Reshaping a minibinder against an Acinetobacter DUF2004 protein

A tyrosine on a loop of this Acinetobacter DUF2004 domain-containing protein offers a binder both an aromatic ring to pack against and a hydroxyl for hydrogen bonding. The starting design, a helical minibinder of 67 residues, gathers several side chains around it. Every structure and binding effect here is a prediction from computer-modelled interfaces, and none has been measured.

Target sequence: MKILETEVGILEFNYGWTKPISIDIDFQSFEINLVFEAFDGELVSDQQLNNYKLFKQEQSKYEGSILRLINEYILKESIQNKKFTPTSLVFKRDGSFGLLCDCDWDIDQGVVVILSPNEMVKNQDYFL

Starting binder sequence: SKEAEMLVNMLIIFGNKPGAALDKMDRATLEAILPVAKEKYESFKGKNPEVTSKLSSLIAAIEERLS

Backbone model:
Amino acid sequence: MKILETEVGILEFNYGWTKPISIDIDFQSFEINLVFEAFDGELVSDQQLNNYKLFKQEQSKYEGSILRLINEYILKESIQNKKFTPTSLVFKRDGSFGLLCDCDWDIDQGVVVILSPNEMVKNQDYFL
Amino acid sequence: SKEAEMLVNMLIIFGNKPGAALDKMDRATLEAILPVAKEKYESFKGKNPEVTSKLSSLIAAIEERLS
Repeated sequence: MKILETEVGILEFNYGWTKPISIDIDFQSFEINLVFEAFDGELVSDQQLNNYKLFKQEQSKYEGSILRLINEYILKESIQNKKFTPTSLVFKRDGSFGLLCDCDWDIDQGVVVILSPNEMVKNQDYFL
Repeated sequence: SKEAEMLVNMLIIFGNKPGAALDKMDRATLEAILPVAKEKYESFKGKNPEVTSKLSSLIAAIEERLS
């Protein structure tokens, strides 16, 4: 098991560099996994760290955007069973990042709320 | 390969939702990621039950599609 001390905390490598973090969406607090995408043996990139620092600096703004984007998606798709649960905030090596969510309207695919470079909600496989 | 390794890592991150992504992969890709997933399962076996559970489910899903 590998441990990495960074300016954003202590990370553990399993399938990416991870640590638990907390976010607040729609007046609920969620404990989720922060994930930096990496090959085994690879460090977190400067771009990934800078993107997460920006997320933390503007966290309430991003949390508001997540709720807005999900609500817009729910309305557009005429979804009735609206429950969703954030699970992982993922920072990819190409500079994109997004929030993976389980959702009651699509238990097989879930959704990703992509926050950068462009804001959108898609089924999670889009974010591979 | 490094591409197969990254795909397996991302599929573990997706957790209980590998099926839709696997359905979009061709047979060559499925054949490439299976041994990587199995090797990673053995490396975590007995050390991290959450990760090994996700890998066991992923391996079963890949094998089902290759059968």

That tyrosine is the target's Tyr15, and binder residues Asn9, Ile12, Ile13 and Val51 lie against it. The binder's first helix also runs along the target loop from Glu37 to Asp40 and places Phe14 by target Leu100 and Leu128. Each design below mutates the binder and is compared with the parent sequence, meaning the best one so far.

M10F, in the first helix, comes out far behind in the prediction. The binder's Met10 lies against target Glu37 and Leu128, but with phenylalanine the model finds no reliable binding arrangement. A rigid ring with no polar group may be a poor neighbor for the glutamate's carboxylate.

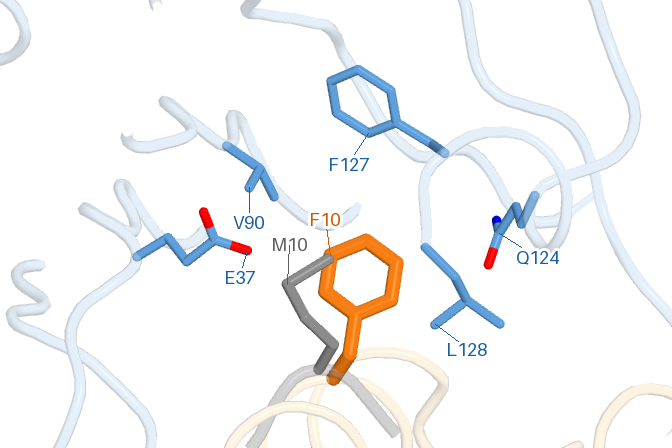
M10F beside target Glu37, Val90 and Leu128, with the old side chain in gray, the new one in orange and target residues in blue. Each close-up shows one of several predicted models, with close polar atoms joined by dashes; the discussion ignores those that don't recur across predictions.

M6H+A21N also falls far behind in the prediction. Binder Met6 covers target Glu37, Ala38 and Phe39, while Ala21, in the second helix, only grazes target Asp125 and Leu128. Both replacements are more polar, and with no trustworthy model of the complex, neither can be singled out.

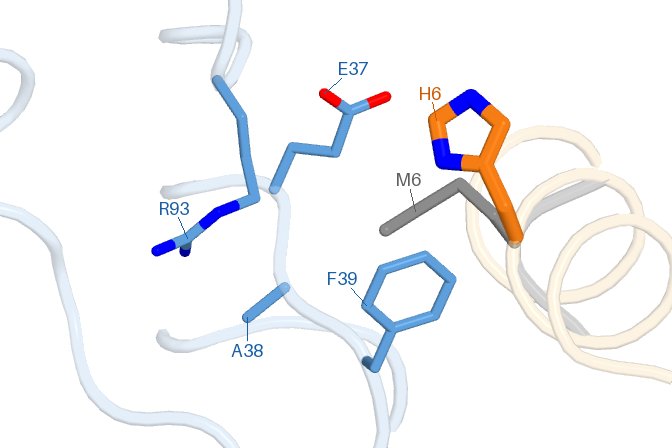
M6H overlaid on the parent pose, near target Glu37, Ala38, Phe39 and Arg93.

M10Y+F14Q comes out level in the prediction, so the parent sequence stays. The binder's Tyr10 keeps the methionine's contacts and hydrogen bonds to target Glu37, which phenylalanine could not do. Binder Gln14 still meets target Gln124 and Leu128 and hydrogen bonds to Asp125, but gives up Leu100. Binder Met6 also slips off target Glu37 and Ala38. New polar bonds may be offsetting lost packing.

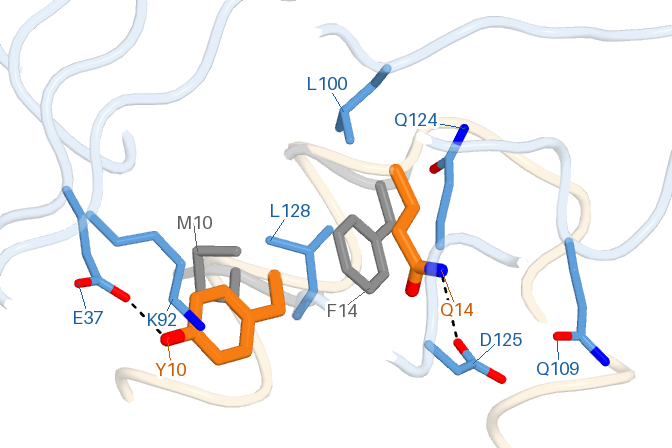
M10Y+F14Q among target Glu37, Leu100, Gln124, Asp125 and Leu128.

With E3L+K40L, the prediction puts the binder far behind. Its Glu3 scarcely reaches target Phe39, but its Lys40, in the third helix, forms a salt bridge with target Asp40. Leucine cannot supply that charge pair, a plausible cost, although the variant's placement is too uncertain to confirm it.

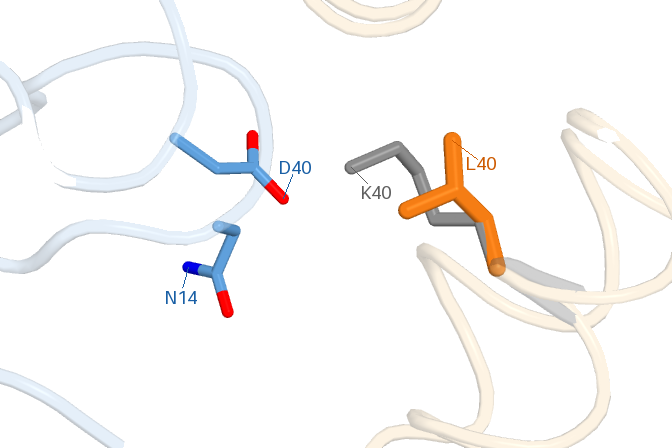
K40L overlaid on the parent pose, near target Asn14 and Asp40.

F14M+K24E lands far behind in the prediction. Methionine replaces the binder ring that rests on target Leu100 and Leu128. In the second helix, glutamate replaces a lysine paired with target Asp125, which could turn attraction into repulsion. No dependable pose emerges, and either mutation could be responsible.

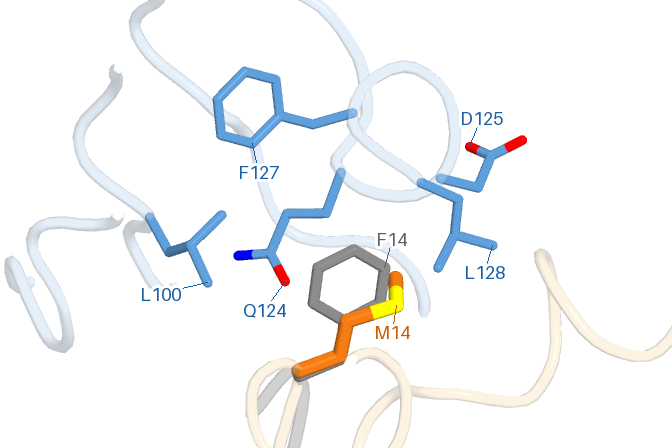
F14M overlaid on the parent pose, near target Leu100, Gln124, Asp125 and Leu128.

The prediction leaves I12R+K24R far behind too, without a credible complex. Arginine at binder position 24 retains the charge that pairs with target Asp125. At position 12 it puts a long, charged chain where isoleucine lay against target Tyr15. That is the more drastic substitution, though the two are not tested separately.

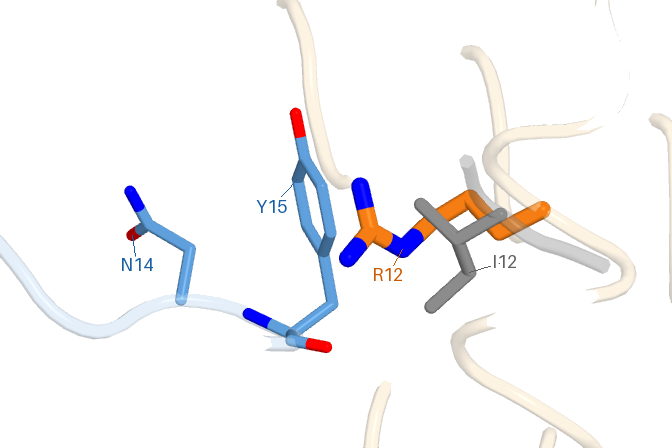
I12R overlaid on the parent pose, near target Asn14 and Tyr15.

E3D+K54Y comes out behind in the prediction. The binder's Glu3 and its fourth-helix Lys54 merely brush target Phe39 and Tyr15, respectively, and neither replacement holds a lasting contact. The binder settles in a different orientation, which these marginal contacts do not explain.

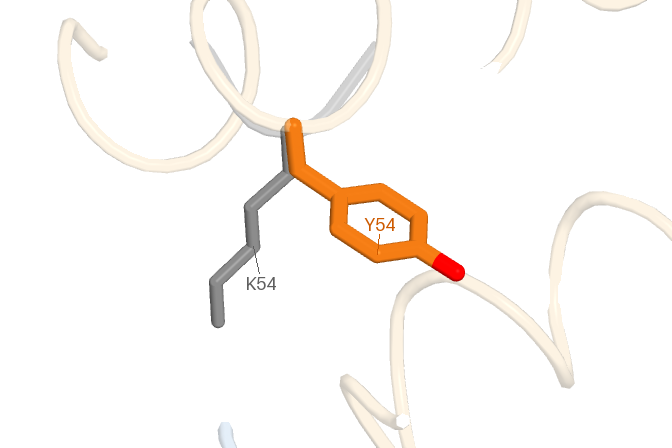
K54Y with the parent binder overlaid on the new pose, and no target residue near enough to draw.

N9Q+A21S trails the parent sequence in the prediction. Like the asparagine, binder Gln9 lies on target Tyr15 and hydrogen bonds to the backbone of Ala38. Binder Ser21 just skims target Asp125, and binder Lys17 loses touch with target Gln109. So little changes that the cause is unclear.

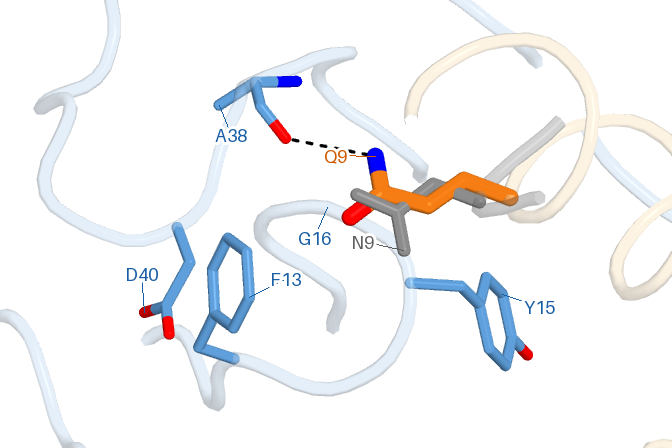
N9Q beside target Tyr15, Ala38 and Asp40.

K2E+M6V comes out ahead in the prediction and becomes the parent sequence. At the start of the first helix, binder Glu2 rests on target Phe39 as the lysine did. The shorter, branched Val6 keeps target Glu37 and Phe39 while trading Ala38 for Arg93. Binder Asn48 and Val51 let go of target Asn14, and binder Lys17 leaves target Gln109. Valine may fit more snugly, or the acid may suit the helix's amino end, but the credit belongs to the pair.

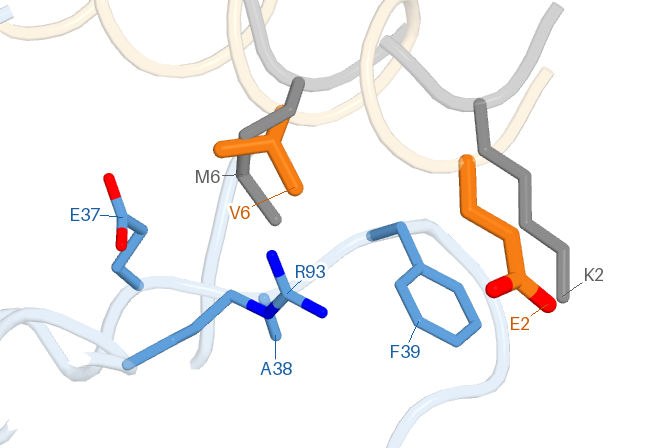
K2E+M6V beside target Glu37, Ala38, Phe39 and Arg93.

K54L moves ahead in the prediction and is carried forward. Neither lysine nor leucine at this fourth-helix position makes steady contact with the target. Elsewhere, binder Phe44 gains contact with target Tyr15, and binder Ala20 leaves target Gln109. The benefit is presumably indirect, perhaps because leucine steadies the binder's own helices.

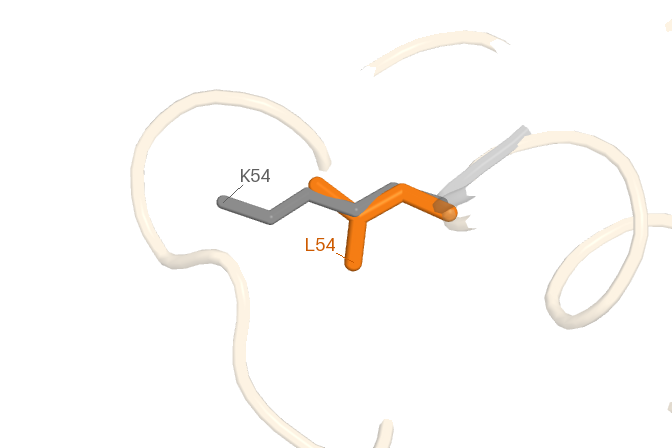
K54L, with no target residue near enough to draw.

F14L+K17Y drops far behind in the prediction. In the current parent sequence, Phe14 nestles among target Leu100, Gln124, Phe127 and Leu128, and the binder's loop residue Lys17 forms a salt bridge with target Asp108. The mutations remove an aromatic ring from one site and a positive charge from the other, and the model cannot place the binder with confidence.

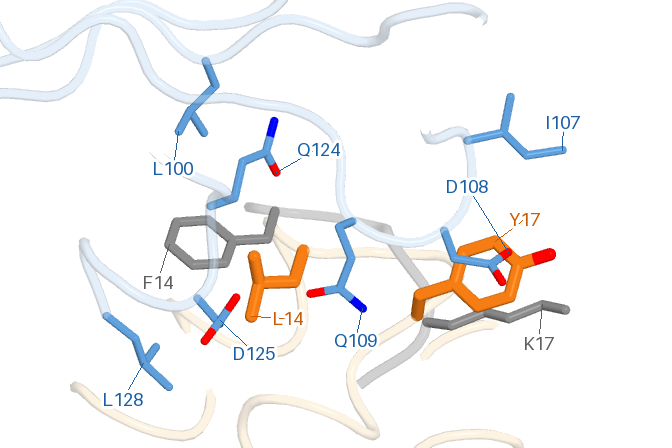
F14L+K17Y overlaid on the parent pose, near target Leu100, Asp108, Gln109 and Leu128.

For E2Y+F14I, the prediction comes out far behind the parent sequence. Binder Tyr2 still lies on target Phe39, but Ile14 reaches only target Gln124, leaving Leu100, Phe127 and Leu128. Binder Lys17 picks up a salt bridge to target Asp102, while binder Leu11 loses target Leu128. The lost packing suggests that isoleucine, though hydrophobic, has the wrong shape or reach for this pocket.

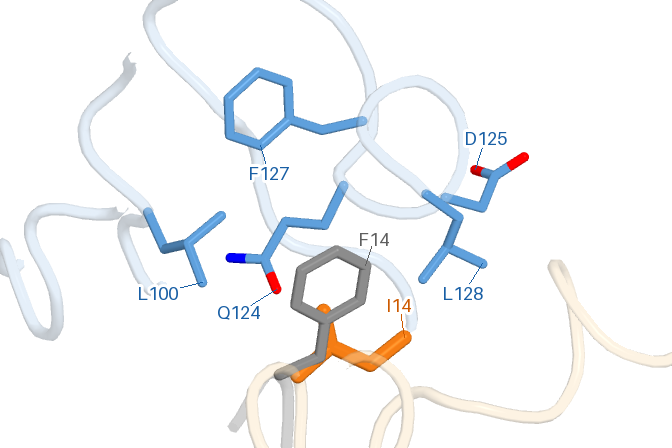
F14I beside target Leu100, Gln124, Phe127 and Leu128.

I12A+F44L ends up far behind in the prediction. Binder Ala12 still touches target Tyr15, with much less side chain to offer. In the third helix, Leu44 loses the phenylalanine's contacts with target Asn14 and Tyr15. Binder Lys40 and the backbone of Val51 make new contacts with the tyrosine, but Lys17 loses its salt bridge to target Asp108. Shrinking both side chains probably loosens the fit around Tyr15.

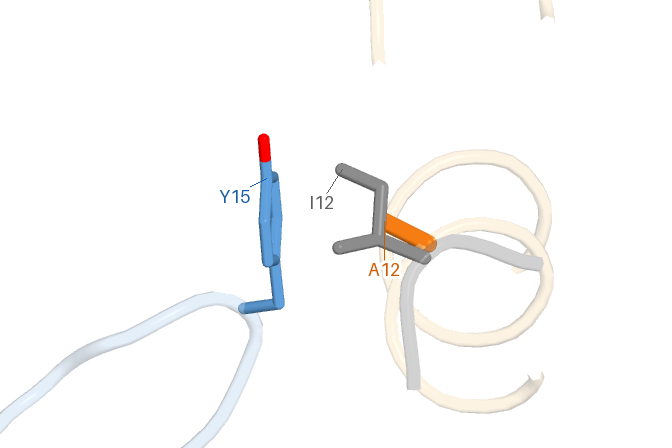
I12A beside target Tyr15.

F14K comes out far behind in the prediction, with no convincing bound arrangement. As a single mutation, it ties the loss to binder position 14. Target Asp125 is nearby, yet the likely cost of putting a charge among target Leu100, Phe127 and Leu128 appears to outweigh any attraction.

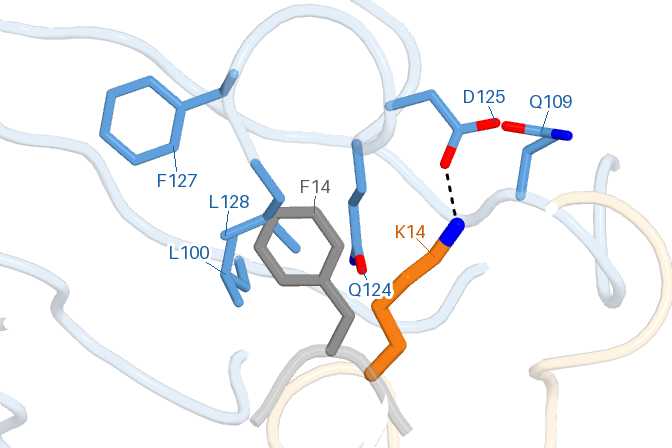
F14K among target Leu100, Gln124, Asp125, Phe127 and Leu128.

F14E+V51I likewise falls far behind in the prediction and yields no reliable pose. Glutamate brings the opposite charge to the same pocket, close to the target's acidic Asp125. Isoleucine enlarges the binder's fourth-helix valine beside target Tyr15. Given the lysine result, the charge is the likelier problem, but the isoleucine cannot be cleared.

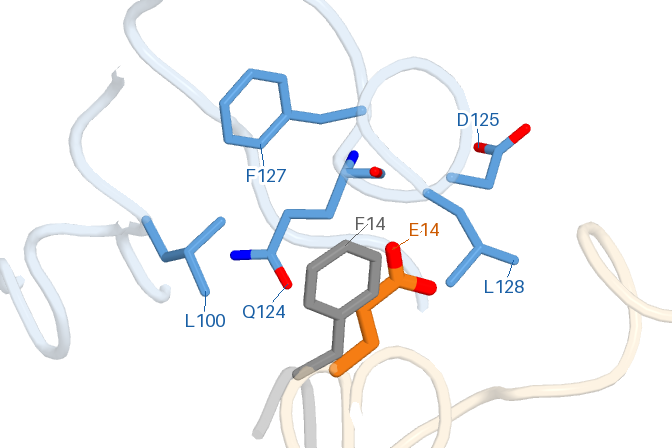
F14E overlaid on the parent pose, near target Leu100, Asp125, Phe127 and Leu128.

The prediction places I12F far behind. Binder Ile12 sits against target Tyr15, and although an aromatic partner for that ring might seem attractive, the model no longer settles on a complex. This spot seems to depend on isoleucine's particular shape more than on hydrophobic bulk.

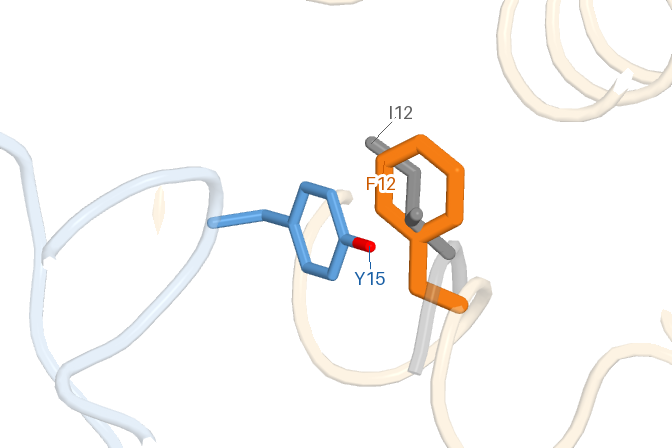
I12F overlaid on the parent pose, beside target Tyr15.

M10R+I12L comes out far behind in the prediction. Binder Arg10 forms a salt bridge with target Glu37 and touches Leu128 in place of Val90, while Leu12 stays on target Tyr15. However, binder Glu2 and Glu5 come away from target Phe39, and Glu5 loses its hydrogen bond to the backbone of target Asp40. The new charge pair apparently cannot make up for a displaced helix end.

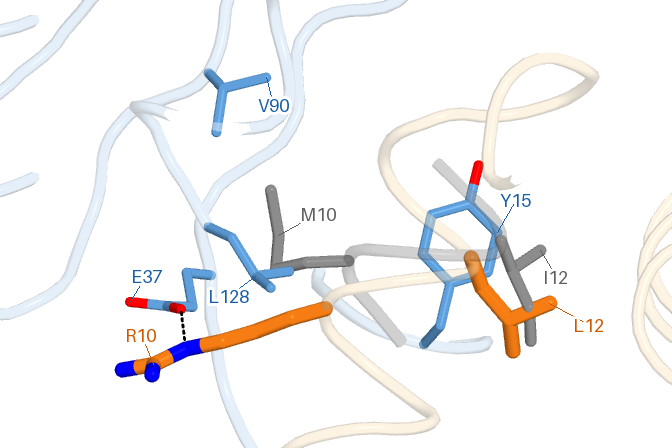
M10R+I12L beside target Tyr15, Glu37, Val90 and Leu128.

E2D+F44D pulls ahead in the prediction and becomes the parent sequence. Binder Asp2 stays against target Phe39. Binder Asp44 exchanges the phenylalanine's packing on target Asn14 and Tyr15 for a hydrogen bond to Tyr15, something leucine's side chain could not offer. Binder Lys40 now packs against that tyrosine and Asn16 against target Asp108, while Met10 leaves target Val90. The hydrogen bond is an appealing explanation, but the shorter acid at position 2 may contribute too.

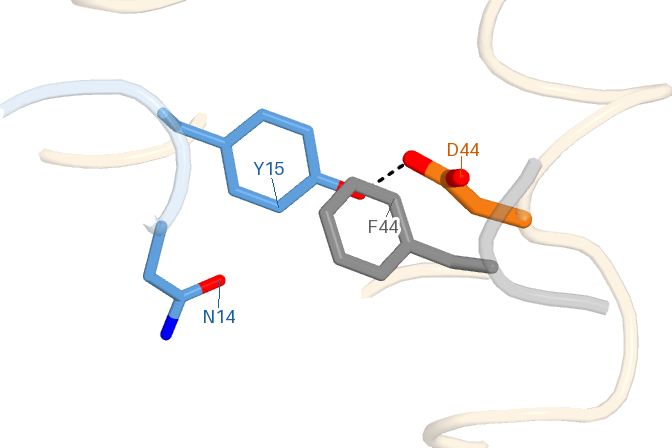
F44D beside target Asn14 and Tyr15.

D2R+N9V finishes far behind in the prediction. Binder Arg2 leaves target Phe39 for a salt bridge with Glu42. Binder Val9 lies on target Tyr15 and Phe39, but cannot make the asparagine's hydrogen bonds to the Ala38 backbone and to Asp40. Binder Val6 also loses target Glu37 and Arg93. Together these changes probably weaken the modelled hold on this loop.

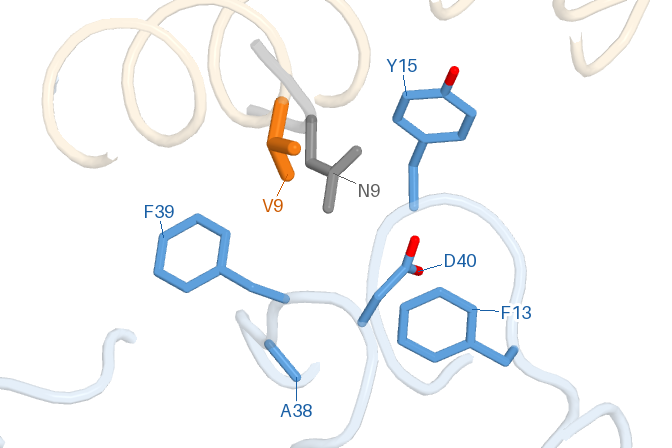
N9V beside target Tyr15, Ala38, Phe39 and Asp40.

The best design overall carries K2D+M6V+F44D+K54L. It comes out far ahead of the starting design in the prediction, and its interface is modelled with confidence.

Final binder sequence: SDEAEVLVNMLIIFGNKPGAALDKMDRATLEAILPVAKEKYESDKGKNPEVTSLLSSLIAAIEERLS

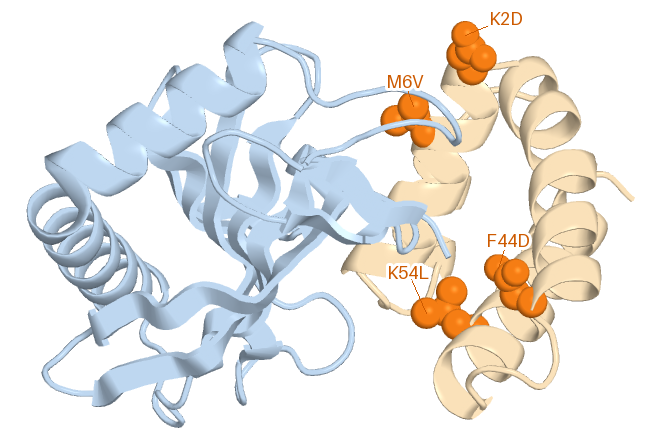
The whole final complex, with the target in pale blue, the binder in pale orange and the side chains that differ from the start as orange spheres.

The predictions favor a binder whose first helix carries most of the interface. Around target Tyr15, they favor isoleucines at binder positions 12 and 13, valine at 51 and a hydrogen-bonding aspartate at 44. Every design that replaces Ile12 falls far behind, although only phenylalanine is tried alone. Along the target's Glu37 to Asp40 loop, the preferred combination is a small acid at binder position 2, valine at 6, a hydrogen-bonding asparagine at 9 and methionine at 10.

The target pocket formed by Leu100, Gln124, Phe127 and Leu128 is best served in these models by phenylalanine at binder position 14, with glutamine merely breaking even alongside Tyr10. The favored design also keeps lysines at 17, 24 and 40, facing target Asp108, Asp125 and Asp40, and has leucine at 54, away from direct contact.

The predictions argue against a charge at binder position 14 and against phenylalanine at 10 or 12. Less firmly, because the evidence comes from paired mutations, they discourage aliphatic substitutes for Phe14, removing the salt-bridging lysines, and adding a salt bridge at the expense of packing on target Phe39.